# Designing a nanobody against a PepSY domain-containing protein

The target is a PepSY domain-containing protein from Pseudomonadota.

Target sequence: MRYLTLPALLLCSPFALAATECTNADQSTWQDPERFQAQLKEQGYQISKFKITEGNCYEIYGFDKDKRKVEIYHDPVTGKAVKTEIAD

Starting nanobody, the first parent sequence, numbered straight along the chain: QVQLQESGGGLVQAGDSLRLSCAASGRRPYFLAMGWFRQAPGKEREFVAASGFNTEYADSVKGRFTISRNNAKNTVYLQMNSLKPEDTAVYYCVATRVDTGGPWDSEEEYDYWGQGTQVTVSS

The two are predicted to dock like this:
Amino acid sequence: MRYLTLPALLLCSPFALAATECTNADQSTWQDPERFQAQLKEQGYQISKFKITEGNCYEIYGFDKDKRKVEIYHDPVTGKAVKTEIAD
Amino acid sequence: QVQLQESGGGLVQAGDSLRLSCAASGRRPYFLAMGWFRQAPGKEREFVAASGFNTEYADSVKGRFTISRNNAKNTVYLQMNSLKPEDTAVYYCVATRVDTGGPWDSEEEYDYWGQGTQVTVSS
């Protein structure tokens, strides 16, 4: 018999649905993304990739002022970081 | 699950104006950039305009076409003035949520495409 029961490896990641949520506000209330990025660069961040996420976040990939690799989710209305991941 | 729907195409005479609209609908239709490509009969699809951090235009349309966005309506517009027969094409709305630093005039930057609307400019 076959082990096609391997579908068990389909560890449906429940968090896949739990994308980081930042806001339910309409995009018309969000900070301008170019200006927002410029403000982060003034704070010493380097930004290599910028996204609008499914959870309505401004997500950056880049480096902080200490040259650590970061992935940061911001509320696009307030500009506050909601989730920060730092690679060591 | 997000769809782009163009409208405003039609038949006009050289020198006329048209305004195209493209509305994004569906769940969370929010984009970093929206824009327009076009394809004339027998030709390859070409960039027209994009509105993202900055606004970019193909050289062939600069000064005649204006792109604008209304984020409250998730809509991008293309105001086309001084139309010429060579502007005859199917106009496609495009959008993306990602900026990797690439140019906005590349088709590969856009993951969302509308069905297109025909613009015909007679002489």

Every structure and every effect on binding described here was computed by a model; nothing was measured.

## The middle of CDR1, with a neighbour in CDR3

The first candidate combined Phe31→Ser + Asp99→Glu. In the parent sequence, the binder's Phe31, in CDR1, made only light contact with the target's Gln27 and Ile52. Asp99, in CDR3, paired backbone to backbone with the target's Phe50. The candidate was predicted to bind far worse, so the parent sequence stayed. The model gave no arrangement it could trust, leaving no new contacts to read. Serine gives up a large aromatic side chain, which may have hurt, but the pair cannot be separated here.

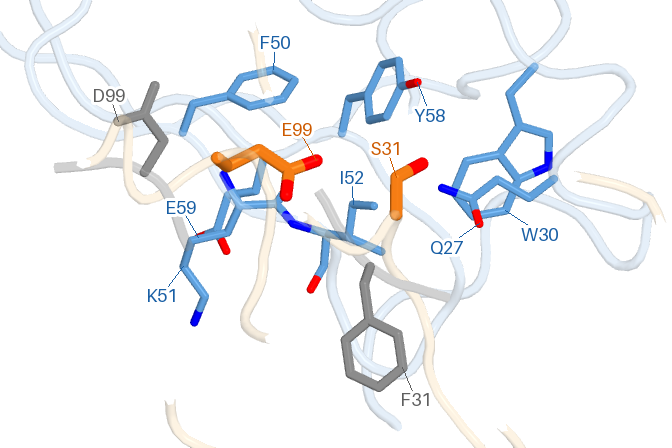
Phe31→Ser and Asp99→Glu laid onto the parent's pose, near target residues Gln27, Phe50 and Ile52; old side chains are gray, new ones orange and target residues blue. In every panel, a dashed line is a polar contact in that particular model; the text follows the consensus of the predictions, so the two can differ.

The next candidate changed position 31 alone, Phe31→Ile, starting from the same light contact with the target's Gln27 and Ile52. The predicted effect was strongly negative, and the swap was dropped. Again no reliable pose emerged. Isoleucine is hydrophobic too, so the missing aromatic ring is the likelier problem, though such slight contacts do not explain so large a loss.

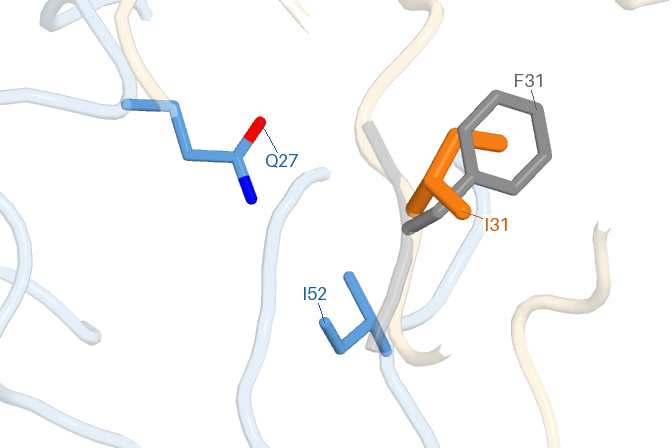
Phe31→Ile, with target residues Gln27 and Ile52.

One position along, the swap was Leu32→Lys. Leu32 sat against the target's Pro33, Phe50 and Ile52, a largely hydrophobic surface. This candidate was expected to be a far poorer binder, and the parent sequence was kept. The model could not place it with confidence. A likely reason is that lysine brings a positive charge to a spot where the target offers mostly nonpolar surface.

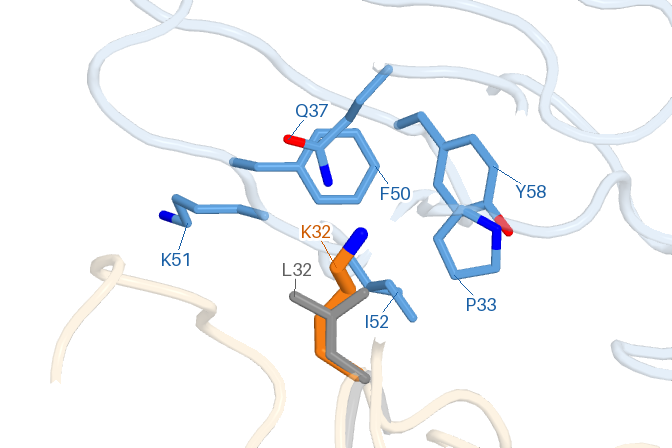
Leu32→Lys laid onto the parent's pose, with target residues Pro33, Phe50 and Ile52.

## From the Glu54 loop to the Gln37 helix

Next came Arg28→Asn + Phe53→Tyr. The side chain of Arg28, in CDR1, hydrogen-bonded to the backbone of the target's Glu54. Phe53, in CDR2, lay against the target's Pro33, Glu34 and Phe50. The pair was predicted to bind far better and became the new parent sequence.

Asn28 kept the bond to Glu54's backbone, rested against that residue and added a hydrogen bond to the target's Asn56. Tyr53 stayed on Pro33 and Glu34 and gained a hydrogen bond to Gln37. Elsewhere, the binder's Tyr30 picked up contact with the target's Asp26, while Arg97 lost its salt bridge with Glu54. The new polar contacts plausibly helped, but the gain cannot be divided between the two swaps.

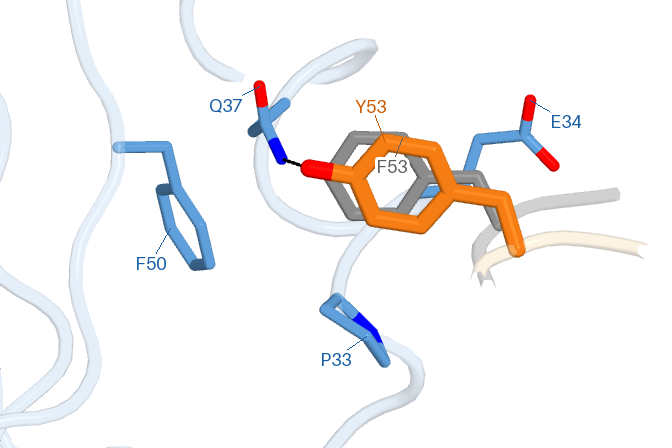
Phe53→Tyr, with target residues Pro33, Glu34, Gln37 and Phe50.

In CDR3, Arg97→Tyr was tried alone. Arg97 paired backbone to backbone with the target's Ile52, and its side chain lay against the same residue. The swap was expected to help, and it was carried forward.

Tyr97 kept both contacts while the pose shifted around it. The binder's Pro29 now touched Ile52, and Tyr30 gained a hydrogen bond from its backbone to the target's Gln27. Asn28 lost its contacts with Glu54 and Asn56. An aromatic side chain may suit Ile52 better than a charged one, although the shift in pose makes that tentative.

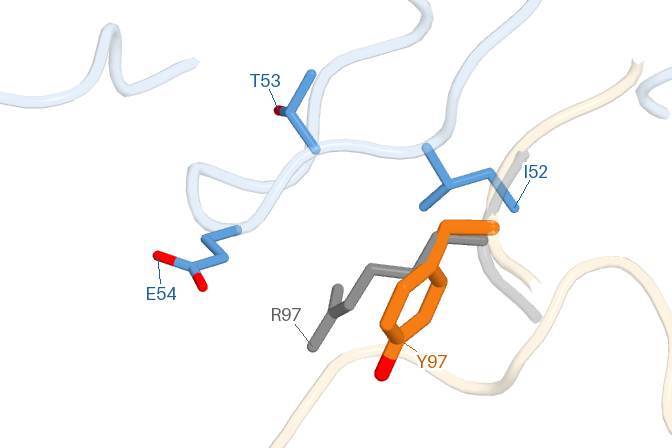
Arg97→Tyr, with target residues Ile52, Thr53 and Glu54.

The following swap, Pro29→Glu, returned to CDR1, where Pro29 rested on the target's Ile52. This too was a better predicted binder, and it became the parent sequence.

Glu29 touched both Ile52 and Glu54 of the target. Its neighbour Arg27 gained side-chain hydrogen bonds to the backbone of Ile52 and Thr53, and also lay against Glu54. Since Glu29 and Glu54 are both acidic, the benefit more likely came through Arg27's new contacts than from glutamate's own.

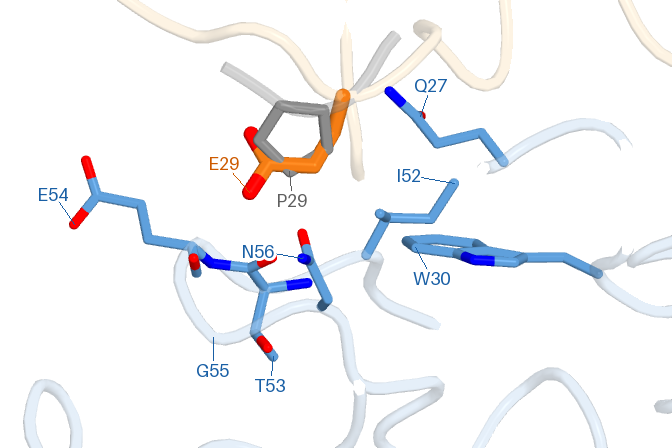
Pro29→Glu, with target residues Ile52, Thr53 and Glu54.

## CDR3 along the lysine strand

Two modest changes were paired in Val98→Leu + Thr100→Ser. Val98 lay against the target's Lys49 and Lys51, and Thr100 lightly touched Ser48 and Lys49. The candidate was predicted to bind far worse, so neither swap was kept. With no dependable pose, the contacts cannot explain the result. Leucine's extra size beside the lysines is one possible cause, but the two swaps were never tested apart.

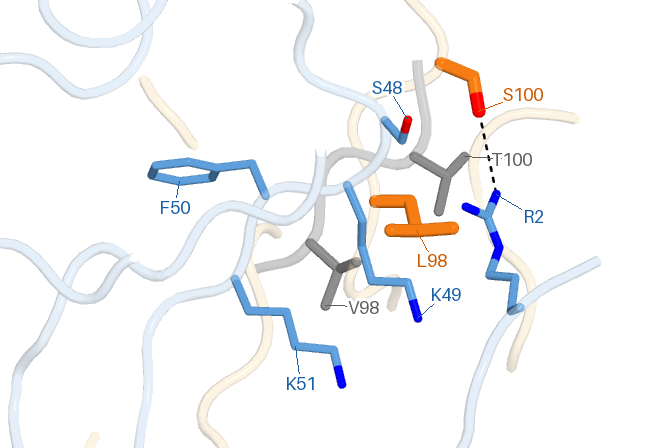
Val98→Leu and Thr100→Ser, with target residues Ser48, Lys49 and Lys51.

## Tyrosines facing the target's helices and strand

Tyr30→Trp enlarged an aromatic residue in CDR1. Tyr30 hydrogen-bonded through its backbone to the target's Gln27 and laid its ring against the same residue. The predicted effect was strongly negative, and the parent sequence stood. No pose was reliable enough to show where the tryptophan went. Its greater bulk may simply have been too much for the space beside Gln27.

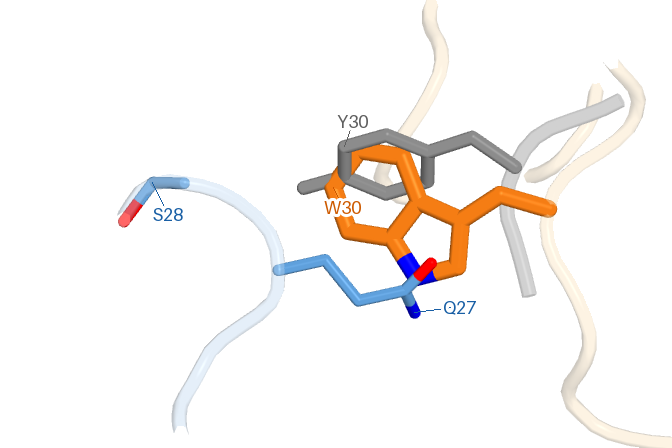
Tyr30→Trp laid onto the parent's pose, with target residues Gln27 and Ser28.

Tyr53→Phe + Tyr97→Arg put two of the starting residues back. Tyr53 touched the target's Pro33 and Glu34 and hydrogen-bonded to Gln37; Tyr97 held Ile52 through both backbone and side chain. The candidate was a far poorer predicted binder and was set aside. Its pose was too uncertain to interpret. Phenylalanine cannot make the hydrogen bond to Gln37, which may be part of the loss, but the share due to each swap is unknown.

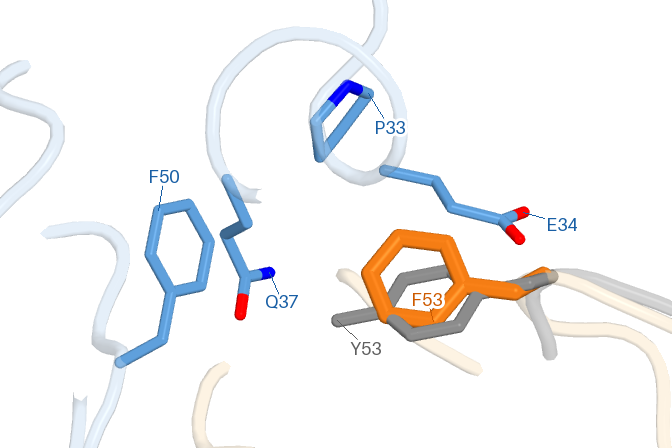
Tyr53→Phe, with target residues Pro33, Glu34, Gln37 and Phe50.

Glu29→Leu + Tyr30→Phe made CDR1 more hydrophobic. Glu29 had touched the target's Ile52 and Glu54, while Tyr30 held Gln27 through its backbone and ring. This was expected to hurt binding badly, and the parent sequence remained.

Leu29 only grazed Gln27. Phe30 spread over the target's Gln27, Trp30, Pro33 and Ile52, but Arg27 lost its hydrogen bonds to the backbone of Ile52 and Thr53. Asn28 now bonded to Gln27 through its side chain instead of its backbone. The added nonpolar contact apparently did not make up for the lost polar ones; which swap did the harm is unresolved.

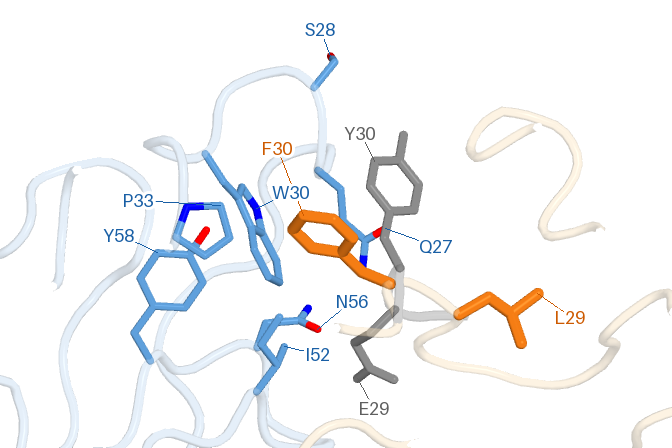
Tyr30→Phe and Glu29→Leu, with target residues Gln27, Trp30, Pro33 and Ile52.

Tyr97→His tested position 97 by itself, where tyrosine paired with the backbone of the target's Ile52 and lay against its side chain. It was predicted to bind far worse and was not adopted.

His97 kept the backbone pairing but lost the side-chain contact. Arg27 exchanged its hydrogen bonds to Ile52 and Thr53 for a salt bridge with the target's Glu54. Asn28 touched Glu54 but gave up its backbone hydrogen bond to Gln27. Histidine's smaller, more polar ring probably covers Ile52 less well.

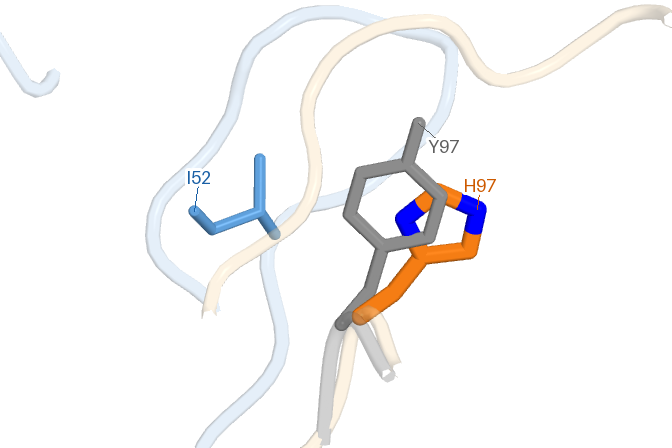
Tyr97→His, with target residue Ile52.

Histidine was also tried in CDR2, as Tyr53→His. The tyrosine there touched the target's Pro33 and Glu34 and hydrogen-bonded to Gln37. Once more the candidate was a much poorer predicted binder, leaving the parent sequence in place. His53 kept only Glu34, the pose shifted, and Asn28 lost its backbone hydrogen bond to Gln27. Histidine is smaller than tyrosine, which may be why Pro33 and Gln37 were both lost.

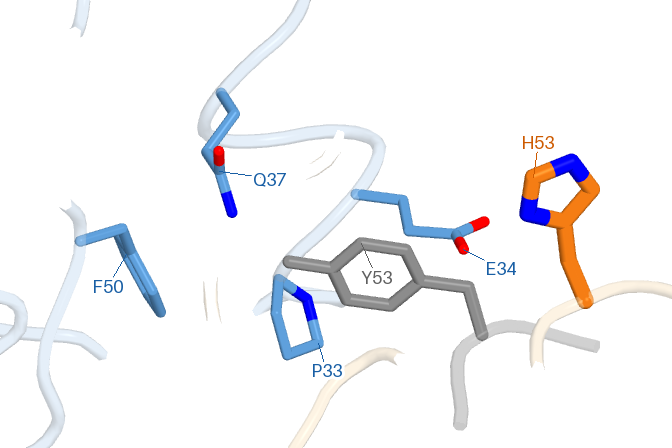
Tyr53→His, with target residues Pro33, Glu34, Gln37 and Phe50.

Tyr30→Ile + Tyr97→Phe altered two tyrosines together, one held to the target's Gln27 and the other to its Ile52. The predicted effect was strongly negative, so both tyrosines stayed. The model offered no trustworthy pose. Isoleucine removes an aromatic ring, whereas phenylalanine removes only a hydroxyl, so the first looks like the harsher change; that remains a guess without single swaps.

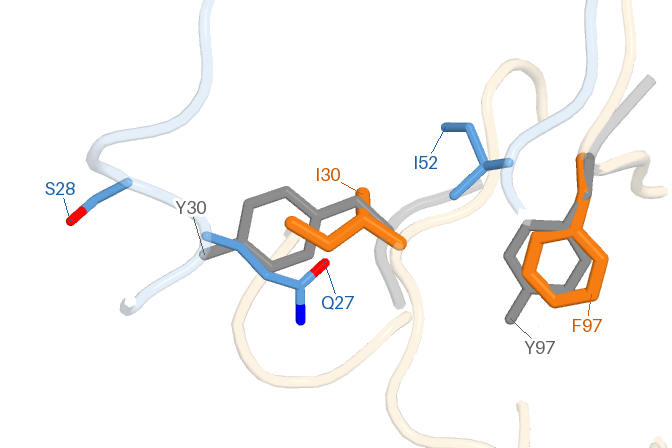
Tyr30→Ile and Tyr97→Phe laid onto the parent's pose, with target residues Gln27 and Ile52.

Tyr53→Arg placed a positive charge near the target's Glu34, where Tyr53 touched Pro33 and Glu34 and hydrogen-bonded to Gln37. Despite the opposite charge nearby, the candidate was expected to bind far worse and was rejected. It had no dependable pose. Losing the aromatic ring beside Pro33 may have cost more than any attraction to Glu34 could return.

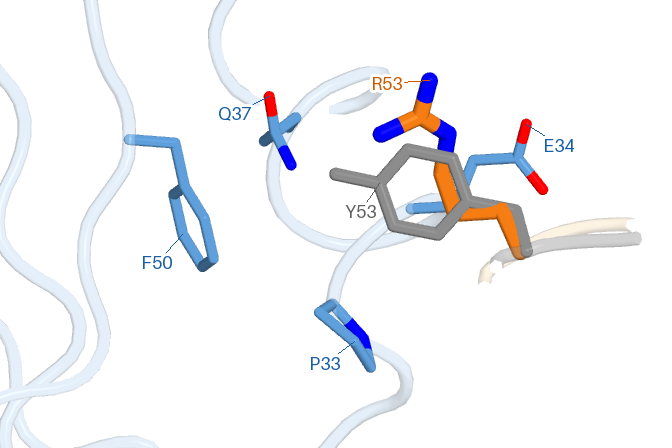
Tyr53→Arg laid onto the parent's pose, with target residues Pro33, Glu34, Gln37 and Phe50.

## The CDR1 arm over Ile52, Thr53 and Glu54

Arg27→Lys kept the positive charge. Arg27's side chain hydrogen-bonded to the backbone of the target's Ile52 and Thr53 and rested against Glu54. Even this conservative swap was predicted to bind far worse, and arginine was retained. No confident arrangement was found. Lysine has fewer hydrogen-bonding groups than arginine, so it may not satisfy both backbone partners.

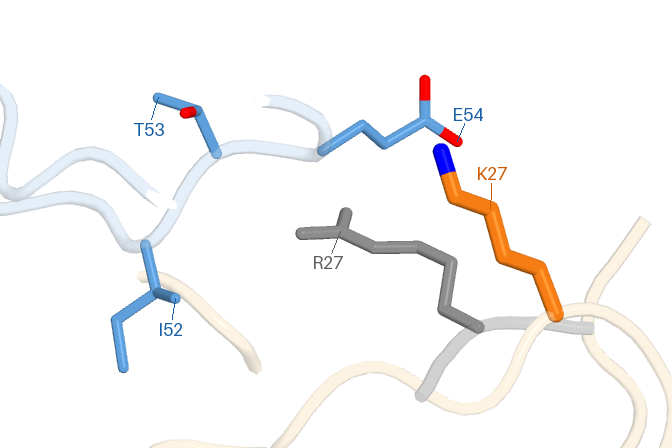
Arg27→Lys laid onto the parent's pose, with target residues Ile52, Thr53 and Glu54.

Tyr30→Arg replaced the ring that lay against the target's Gln27, at a position that also bonded to Gln27 through its backbone. It was a far poorer predicted binder, and the parent sequence was unchanged. The pose could not be trusted. The swap removes aromatic surface and adds a charge, and either could be to blame.

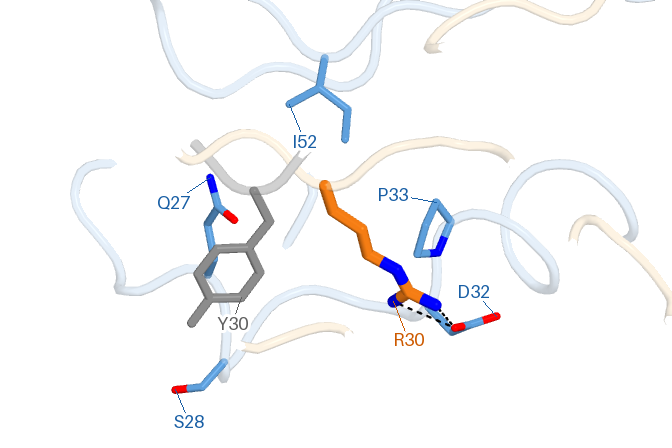
Tyr30→Arg, with target residues Gln27, Ser28, Pro33 and Ile52.

Finally, Glu29→Tyr replaced the acidic residue touching the target's Ile52 and Glu54. The candidate was predicted to bind far worse, and Glu29 was kept. Tyr29 lay instead against the target's Gln27, Trp30 and Asn56. Asn28 lost its backbone hydrogen bond to Gln27, and Tyr53 lost contact with Pro33. The bulky ring seems to have found new neighbours at the expense of established contacts.

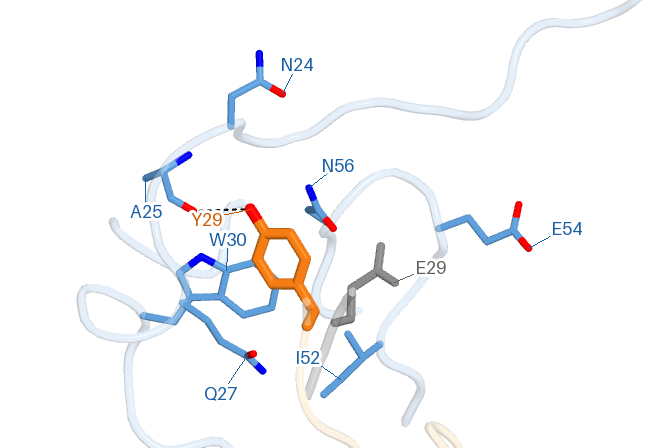
Glu29→Tyr, with target residues Gln27, Trp30, Ile52, Glu54 and Asn56.

## The design that resulted

The overall best was the parent sequence carrying Asn28, Glu29, Tyr53 and Tyr97, predicted to bind far better than the starting nanobody.

Final sequence: QVQLQESGGGLVQAGDSLRLSCAASGRNEYFLAMGWFRQAPGKEREFVAASGYNTEYADSVKGRFTISRNNAKNTVYLQMNSLKPEDTAVYYCVATYVDTGGPWDSEEEYDYWGQGTQVTVSS

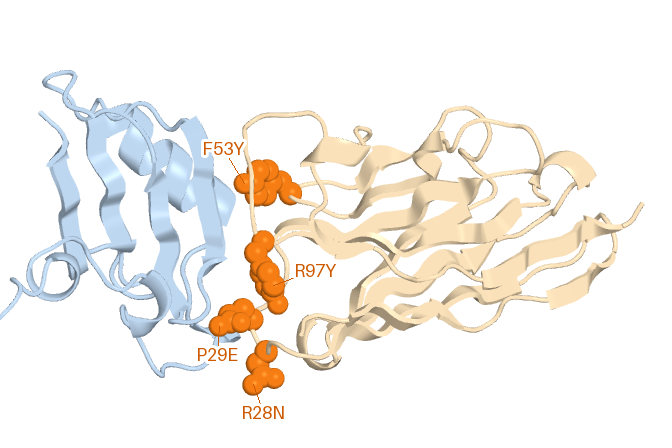
The whole final complex, with the target pale blue, the binder pale orange and the side chains that differ from the start shown as orange spheres.

## What this target wants from a binder

The predictions favor a nonpolar residue at binder position 32, facing the target's Pro33, Phe50 and Ile52; lysine there was unfavorable. They also favor phenylalanine at 31, even though its contacts are too light to show why.

Tyrosine is favored at three positions. At 30 it meets Gln27, and both tryptophan and arginine did worse alone. At 53 it reaches Pro33, Glu34 and Gln37, and histidine and arginine were poor substitutes. At 97 it covers Ile52, where it improved on arginine and outdid histidine. Phenylalanine at any of these three was tried only alongside another swap, so the value of each hydroxyl is unproven.

Near Glu54, the predictions favor arginine at 27, with side-chain hydrogen bonds to the target's backbone, and glutamate at 29, which did better than proline or tyrosine. Asparagine at 28 arrived together with Tyr53, so its own worth is uncertain.

Along the strand, Val98, Asp99 and Thr100 are best left alone for now, since they were changed only in pairs that failed in the model. More broadly, the predictions advise against adding charge at 30, 32 or 53, and against trading Arg27's polar contacts for extra nonpolar surface.